Q: What surface does the binder cover on this target, subunit IIA of a PTS sugar transporter from Desulfomicrobiaceae?

Target: MQFSEFLHPSHVLPELSARTKTEVLAELVRPVIPLFPSVSPEAVVQILLERERLGSTAIGDGIAIPHGNVDGLDHIAVVVGRSTQGVEFDSVDHKPVHIITLVLAPAGGAGMHLKVLASLARLLRDVNFRQSFLSAPPSQLFELMTSYPLA

Starting binder: SEEERRIEAEQRRLFEAFERFERQHVRLIGRGDPETNRRIYADGTRRFLESLAELDERLERARARRRRRQ

Co-folded model of the target and the binder:
């Protein structure tokens, strides 16, 4: 499954400015707001924060995968952000996260949601991918995400 | 193919099990030790993602085998 089916170049943020969980979620939501103009950015951030209250999606290895369902979407929206300095995301290992991938899904779209999560999981577990992503020039990040060879 | 369908069914069951895990975890919010609860949730989420990735690898290999037989 090619990840390029789900990712737009303008949805790759090469250097996040946020330092905290709430700030980074707000920053990640901004590129996709035009896709659902009837839903405020603040409402989307609250959906994501409510999900994070279950427990942080920062599960180690410097990665977080915040996600949520948003009414009004007609397709999956994916945003990928890099933070060289790191974001305090309440990781279980108490370390900052450096790669944060936001996934917003339409209500009832479980099949598409599953394919996106599977693709992200394969990509982000690869140590070589993570090292390449963190060291690449900003202009190369989209191609790296969409063209990385997965075994 | 039948192999591909079996793997896809496993992915759906895994996702459904993770949704149940999340709903059960909601019931623990505000109860017990918060640090233990966050570790349980993070471990469950990590296992779900790792298992999902493994099934996707198997699915792609099965698809490649089908393409070669055509």
């Amino acid at each position: 499954m090619q990840f390029s089916e789900f990712l737009h170049p303008s949805h790759v943020l090469p250097e996040l400015s946020a330092r905290t969980k709430t700030e980074v979620l707000a920053e990640l939501v901004r590129p996709v707001i035009p896709l659902f103009p009837s839903v405020s950015p603040e409402a989307v951030v609250q959906i994501l924060l409510e999900r994070e209250r279950l427990g942080s999606t920062a599960i180690g290895d410097g990665i977080a995968i915040p996600h949520g369902n948003v009414d009004g979407l007609d397709h999956i929206a994916v945003v990928v952000g890099r933070s060289t300095q790191g974001v305090e995301f309440d990781s279980v290992d108490h370390k900052p996260v450096h790669i944060i991938t936001l996934v917003l899904a339409p209500a009832g779209g479980a099949g598409m949601h599953l394919k996106v999560l599977a693709s992200l999981a394969r990509l982000l577990r690869d140590v070589n991918f993570r090292q390449s992503f963190l060291s690449a020039p900003p202009s190369q990040l989209f191609e790296l995400m969409t063209s990385y060879p997965l075994a | 193919s039948e192999e591909e369908r079996r793997i896809e069914a496993e992915q759906r069951r895994l996702f459904e099990a993770f949704e149940r895990f999340e709903r059960q975890h909601v019931r623990l919010i505000g109860r017990g030790d918060p640090e233990t609860n966050r570790r349980i949730y993070a471990d469950g989420t990590r296992r779900f993602l790792e298992s999902l990735a493994e099934l996707d690898e198997r699915l792609e290999r099965a698809r490649a085998r089908r393409r070669r037989r055509q």

A: Its two helices lie across a largely hydrophobic patch that includes the target's Leu54, Ile59, Leu114, Leu117, Ala118 and Ala121, bordered by Arg51, Arg122 and Arg125. All structures and effects on binding here are computed, not measured.

Q: Does the binder bind better with Arg12Leu + Glu22Asp?

A: No, it is predicted to bind far worse. In the binder's first helix, Arg12 grazes the target's Leu114 and Glu22 forms a salt bridge with the target's Arg51. The mutant cannot be placed reliably. The shorter aspartate may fall short of Arg51, but either substitution could be responsible.

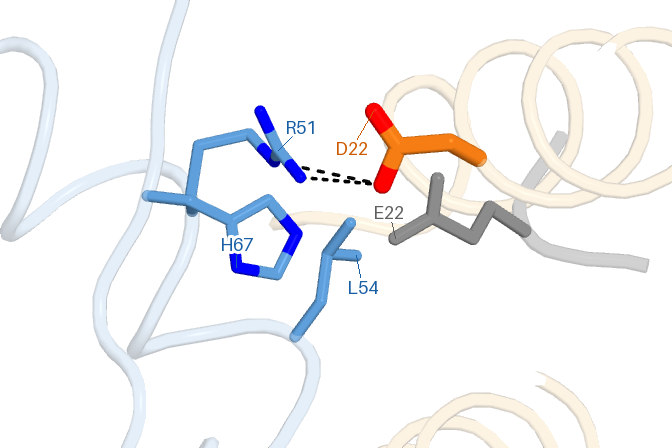
Glu22Asp is shown near the target's Arg51, Leu54 and His67, with the old side chain gray, the new one orange and target residues blue. Each close-up shows one of several predicted models, with close polar atoms joined by dashes; the text counts only contacts that most of the models share.

Q: If the starting design acquires Asp56Trp, which way does binding move?

A: Downward, most likely. Asp56, in the binder's second helix, rests against the target's Ala118 and Arg122, forming a salt bridge with the latter. With tryptophan, no dependable binding arrangement emerges. Its large ring may be too bulky here.

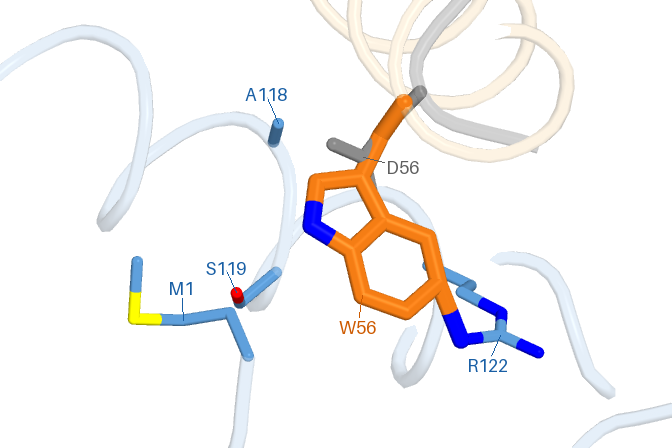
Asp56Trp is shown with the target's Ala118, Ser119 and Arg122.

Q: Is Leu49Phe deleterious to binding?

A: No, it is predicted to be advantageous. Leu49, in the binder's second helix, touches the target's Ala121. Phenylalanine keeps that contact and reaches Ile59, Ile65, His67 and Leu117. Filling this mostly hydrophobic recess apparently outweighs two losses: binder Arg38's salt bridge to target Asp90, and binder Arg46's hydrogen bond to the Ile59 backbone. This becomes the best design so far.

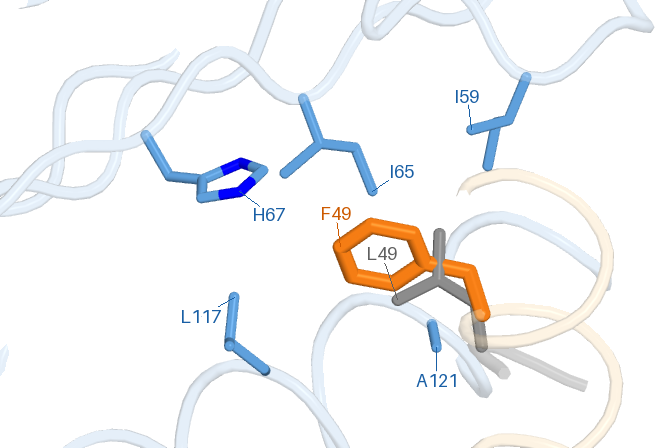
Leu49Phe is shown among the target's Ile59, Ile65, His67, Leu117 and Ala121.

Q: What does adding Phe18His do to target engagement?

A: Probably nothing. Phe18, in the binder's first helix, only brushes the target's Arg51 and His67, and histidine brushes just Arg51. Binder Glu57 also stops leaning on target Arg122. The phenyl ring seems to contribute little, and Phe18 stays.

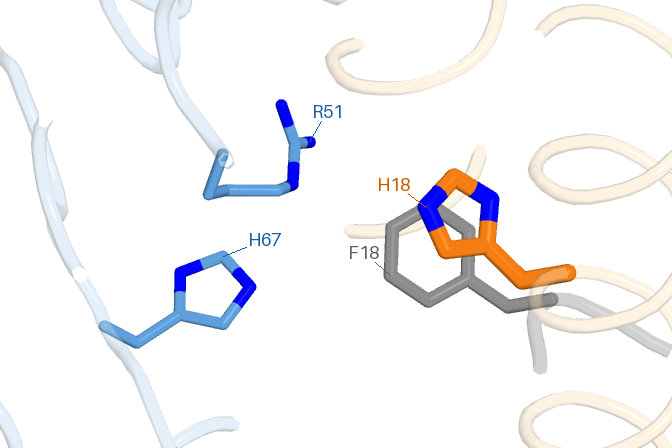
Phe18His is shown beside the target's Arg51 and His67.

Q: Does the Asp56Gln mutant outperform the best design so far?

A: Yes, by a large predicted margin. Glutamine still lies against the target's Ala118 and Arg122, while the salt bridge to Arg122 passes to binder Glu60. Binder Phe49 loses contact with target Ala121, and binder Ala53 with Arg122. A neutral, flexible side chain may suit the spot beside Ala118 better than charged aspartate or bulky tryptophan. Gln56 is carried forward with Phe49.

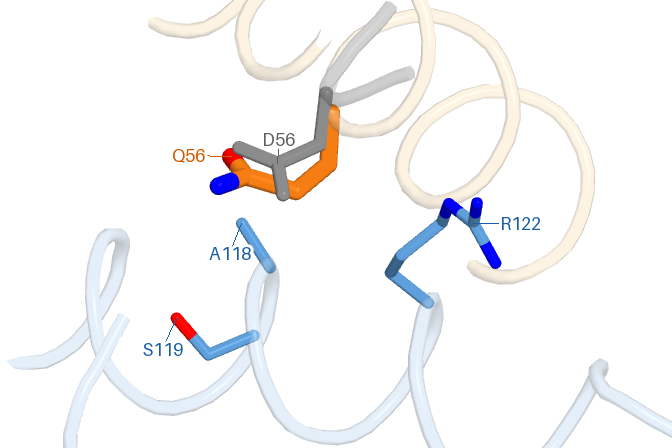
Asp56Gln is shown with the target's Ala118, Ser119 and Arg122.

Q: Does Ala53Gly improve binding?

A: No, predicted binding is about the same. Ala53, in the binder's second helix, sits against the target's Ala121 and Arg125, which glycine only skims. New contacts may compensate: binder Leu52 meets target Ala121, and binder Glu60 settles against target Arg122 and Leu150. Alanine stays.

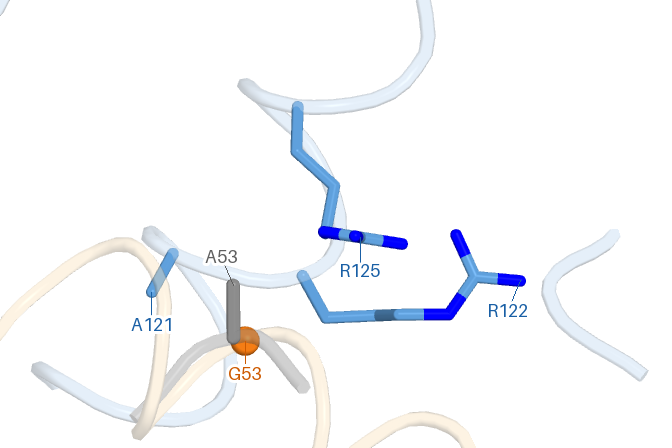
Ala53Gly is shown facing the target's Ala121, Arg122 and Arg125.

Q: And with Ala53Ile, where does binding go?

A: Sharply downward, most likely. Alanine's snug contact with the target's Ala121 and Arg125 gives way to a complex that cannot be modelled with confidence. Since glycine is tolerated, the likely reason is space: a larger, branched side chain would hold the helix off the target.

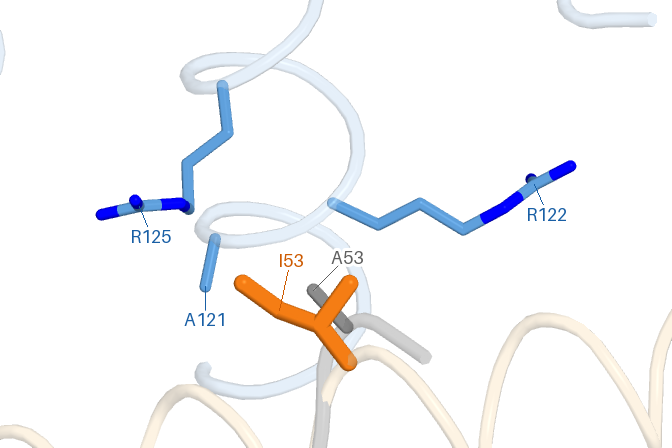
Ala53Ile is shown opposite the target's Ala121, Arg122 and Arg125.

Q: Is Thr45Asn harmful to binding?

A: No, it is predicted to be neutral. At this stage Thr45, in the binder's second helix, has no consistent partner. Asparagine comes lightly against the target's Arg51, Ser56, Thr57, Ile59 and His67, and binder Glu60 gains contact with target Arg122. These touches seem to add little, so threonine remains.

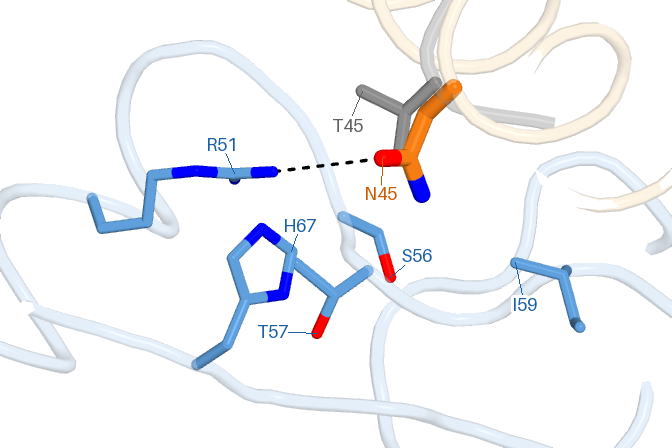
Thr45Asn is shown near the target's Arg51, Ser56, Thr57, Ile59 and His67.

Q: What follows from Phe15Leu + Arg38Tyr?

A: Probably no change in engagement. Phe15, in the binder's first helix, covers the target's Ala110, His113 and Leu114, while leucine keeps only Leu114. In the second helix, Arg38 grazes the target's Arg53, Leu54 and Gly55; tyrosine presses against these and Ser56, hydrogen bonding to the Ser56 backbone. Binder Gln11 also reaches Leu114, and binder Tyr41 and Thr45 gain contacts with target Arg51. Gains and losses may cancel, but the two effects cannot be separated. Neither substitution is kept.

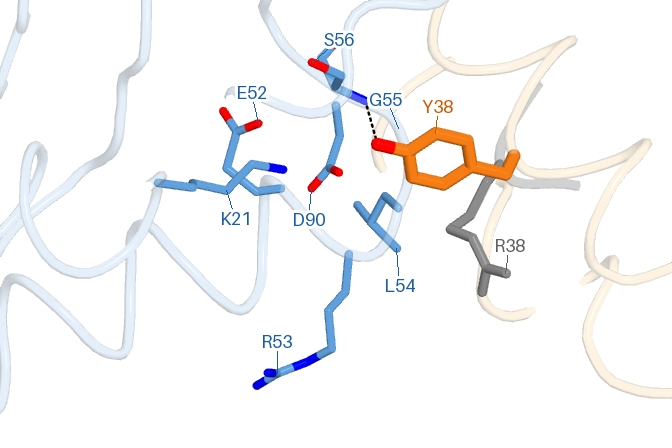
Arg38Tyr is shown along the target's Arg53, Leu54, Gly55 and Ser56.

Q: Does the Glu50Arg mutant beat the best design so far?

A: No, predicted performance is on par. Glu50, in the binder's second helix, has only slight contact with the target's Arg125. Arginine puts a like charge nearby, and binder Glu57 loses its salt bridge to Arg125. The contacts don't explain why this carries no evident cost. Glu50 stays.

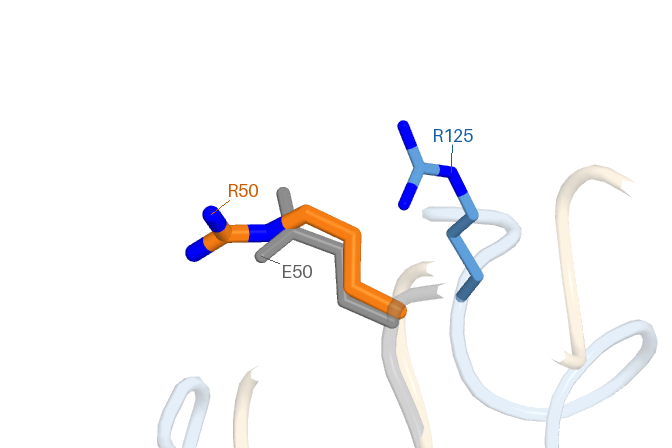
Glu50Arg is shown next to the target's Arg125.

Q: Does the binder bind better with Ala42Gln?

A: No, about the same is predicted. Ala42, in the binder's second helix, skims the target's Ser56 and Val92. Glutamine reaches Ala58, Ser91 and Val92, hydrogen bonding to Ser91 and the backbones of the other two. These bonds may merely replace bonds to water, and the substitution is not kept.

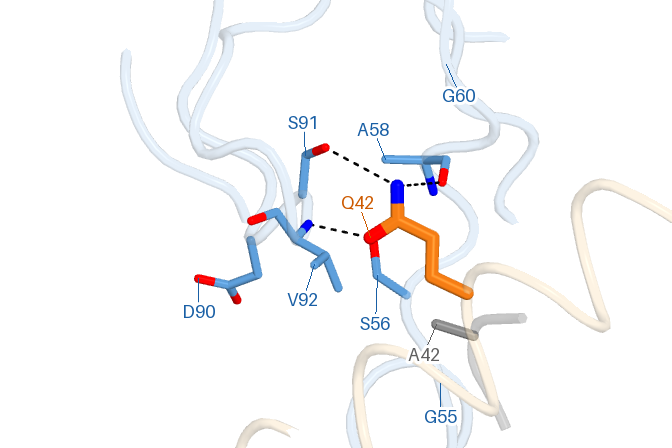
Ala42Gln is shown with the target's Ala58, Ser91 and Val92.

Q: Suppose the best design so far acquires Leu52Phe. Which way does binding move?

A: Far downward, most likely. Leu52, in the binder's second helix, nestles among the target's Leu114, Leu117 and Ala118. Phenylalanine instead meets Ala118 and Ser119, and the binder shifts. Its first helix gains contacts with target Leu114 and Lys115, but binder Phe15 leaves target His113, and binder Phe49 leaves target Ile65 and Leu117. The ring seems too large for a site that leucine already fills.

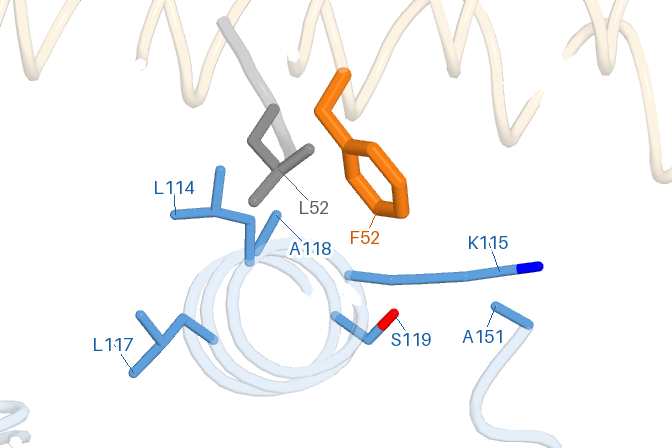
Leu52Phe is shown with the target's Leu114, Leu117, Ala118 and Ser119.

Q: Is Arg46Glu + Glu60Val deleterious?

A: Yes, severely so in the prediction. In the binder's second helix, Arg46 lies against the target's Ile59 and Glu60 pairs with the target's Arg122. The mutant has no trustworthy placement. Valine cannot form that salt bridge, which may matter, but the charge reversal at position 46 could also be responsible.

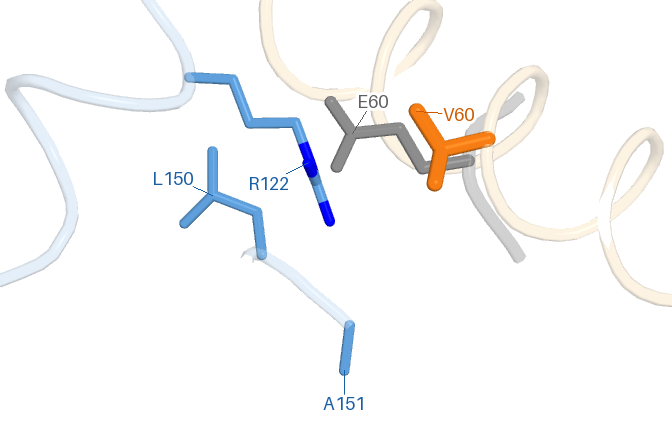
Glu60Val is shown near the target's Arg122, Leu150 and Ala151.

Q: What is the consequence of Val26Leu?

A: Engagement is probably unchanged. Val26, in the binder's first helix, rests on the target's Leu54, and so does leucine. The extra carbon finds no new partner, and either hydrophobic side chain seems adequate. Valine stays.

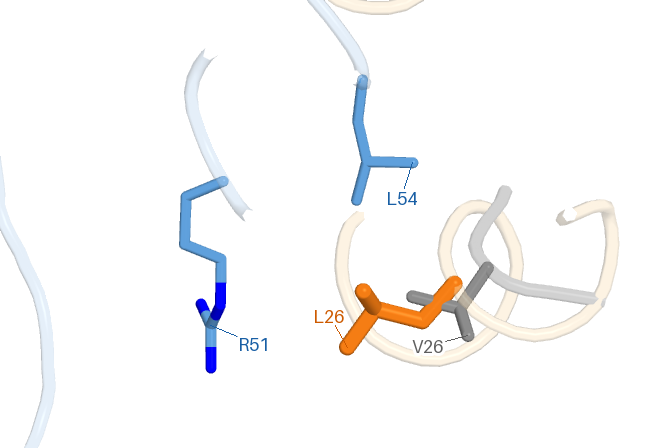
Val26Leu is shown beside the target's Arg51 and Leu54.

Q: Does Glu16Arg + His25Gln outperform the best design so far?

A: Yes, it is predicted to. Both positions are in the binder's first helix. Position 16 has no lasting target contact before or after, and glutamine gives up His25's contact with the target's Leu54. Elsewhere, binder Tyr41 settles against target Arg51, binder Thr45 hydrogen bonds to that arginine, and binder Glu60 leans on target Arg122. Those contacts also appear in neutral mutants, so they don't fully explain the gain. Both substitutions are kept, and neither can be credited alone.

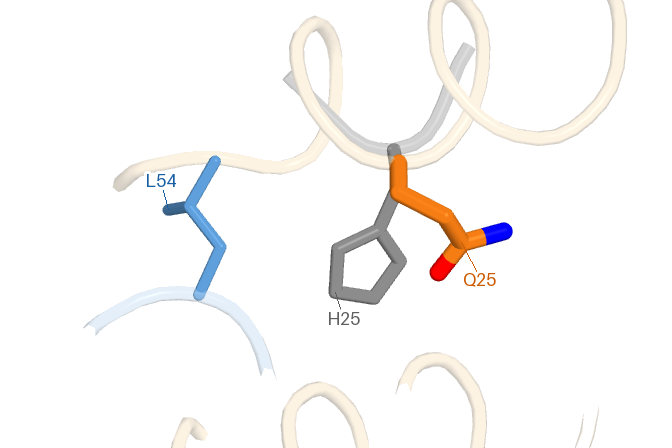
His25Gln is shown near the target's Leu54.

Q: Does Glu57Pro make the binder bind better?

A: No, predicted binding is worse. Glu57, in the binder's second helix, touches the target's Arg122 and forms a salt bridge with Arg125. Proline keeps only the Arg122 contact. Since the Glu50Arg mutant loses the same bridge without evident cost, proline's disruption of the helix may be the larger problem.

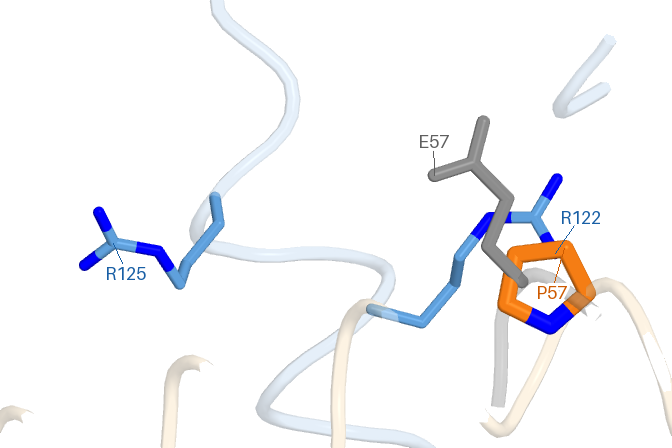
Glu57Pro is shown with the target's Arg122 and Arg125.

Q: Which design comes out best overall?

A: The one carrying Glu16Arg + His25Gln + Leu49Phe + Asp56Gln. It is predicted to bind far better than the starting design, with a confidently modelled interface.

Final binder: SEEERRIEAEQRRLFRAFERFERQQVRLIGRGDPETNRRIYADGTRRFFESLAELQERLERARARRRRRQ

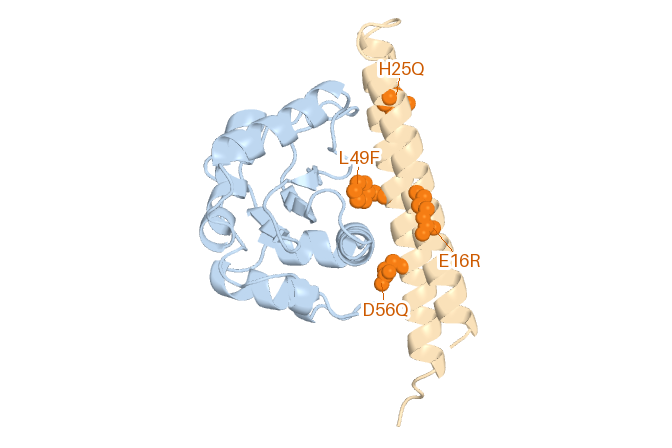
The final complex is shown with the target pale blue, the binder pale orange and the side chains that differ from the start as orange spheres.

Q: What does this target want from a binder?

A: The predictions favor a closely fitted hydrophobic center on the binder's second helix: phenylalanine at 49 against the target's Ile59, Ile65, His67 and Leu117, leucine at 52 against Leu114, Leu117 and Ala118, and a very small residue at 53 opposite Ala121. At binder position 56, they favor neutral glutamine.

Around that center, the binder's Glu22, Glu57 and Glu60 pair with the target's Arg51, Arg125 and Arg122, respectively, though no mutant isolates the value of any one bridge. Binder Tyr41 and Thr45 hydrogen bond to Arg51, while binder Phe15 covers target His113 and Leu114. Arg16 and Gln25 are favored as a pair, for unclear reasons.

The predictions disfavor extra bulk at binder positions 52 and 53, tryptophan at 56, proline at 57, and both double mutants that alter Glu22 or Glu60. Added polar contacts at 42 or 45 bring no predicted gain.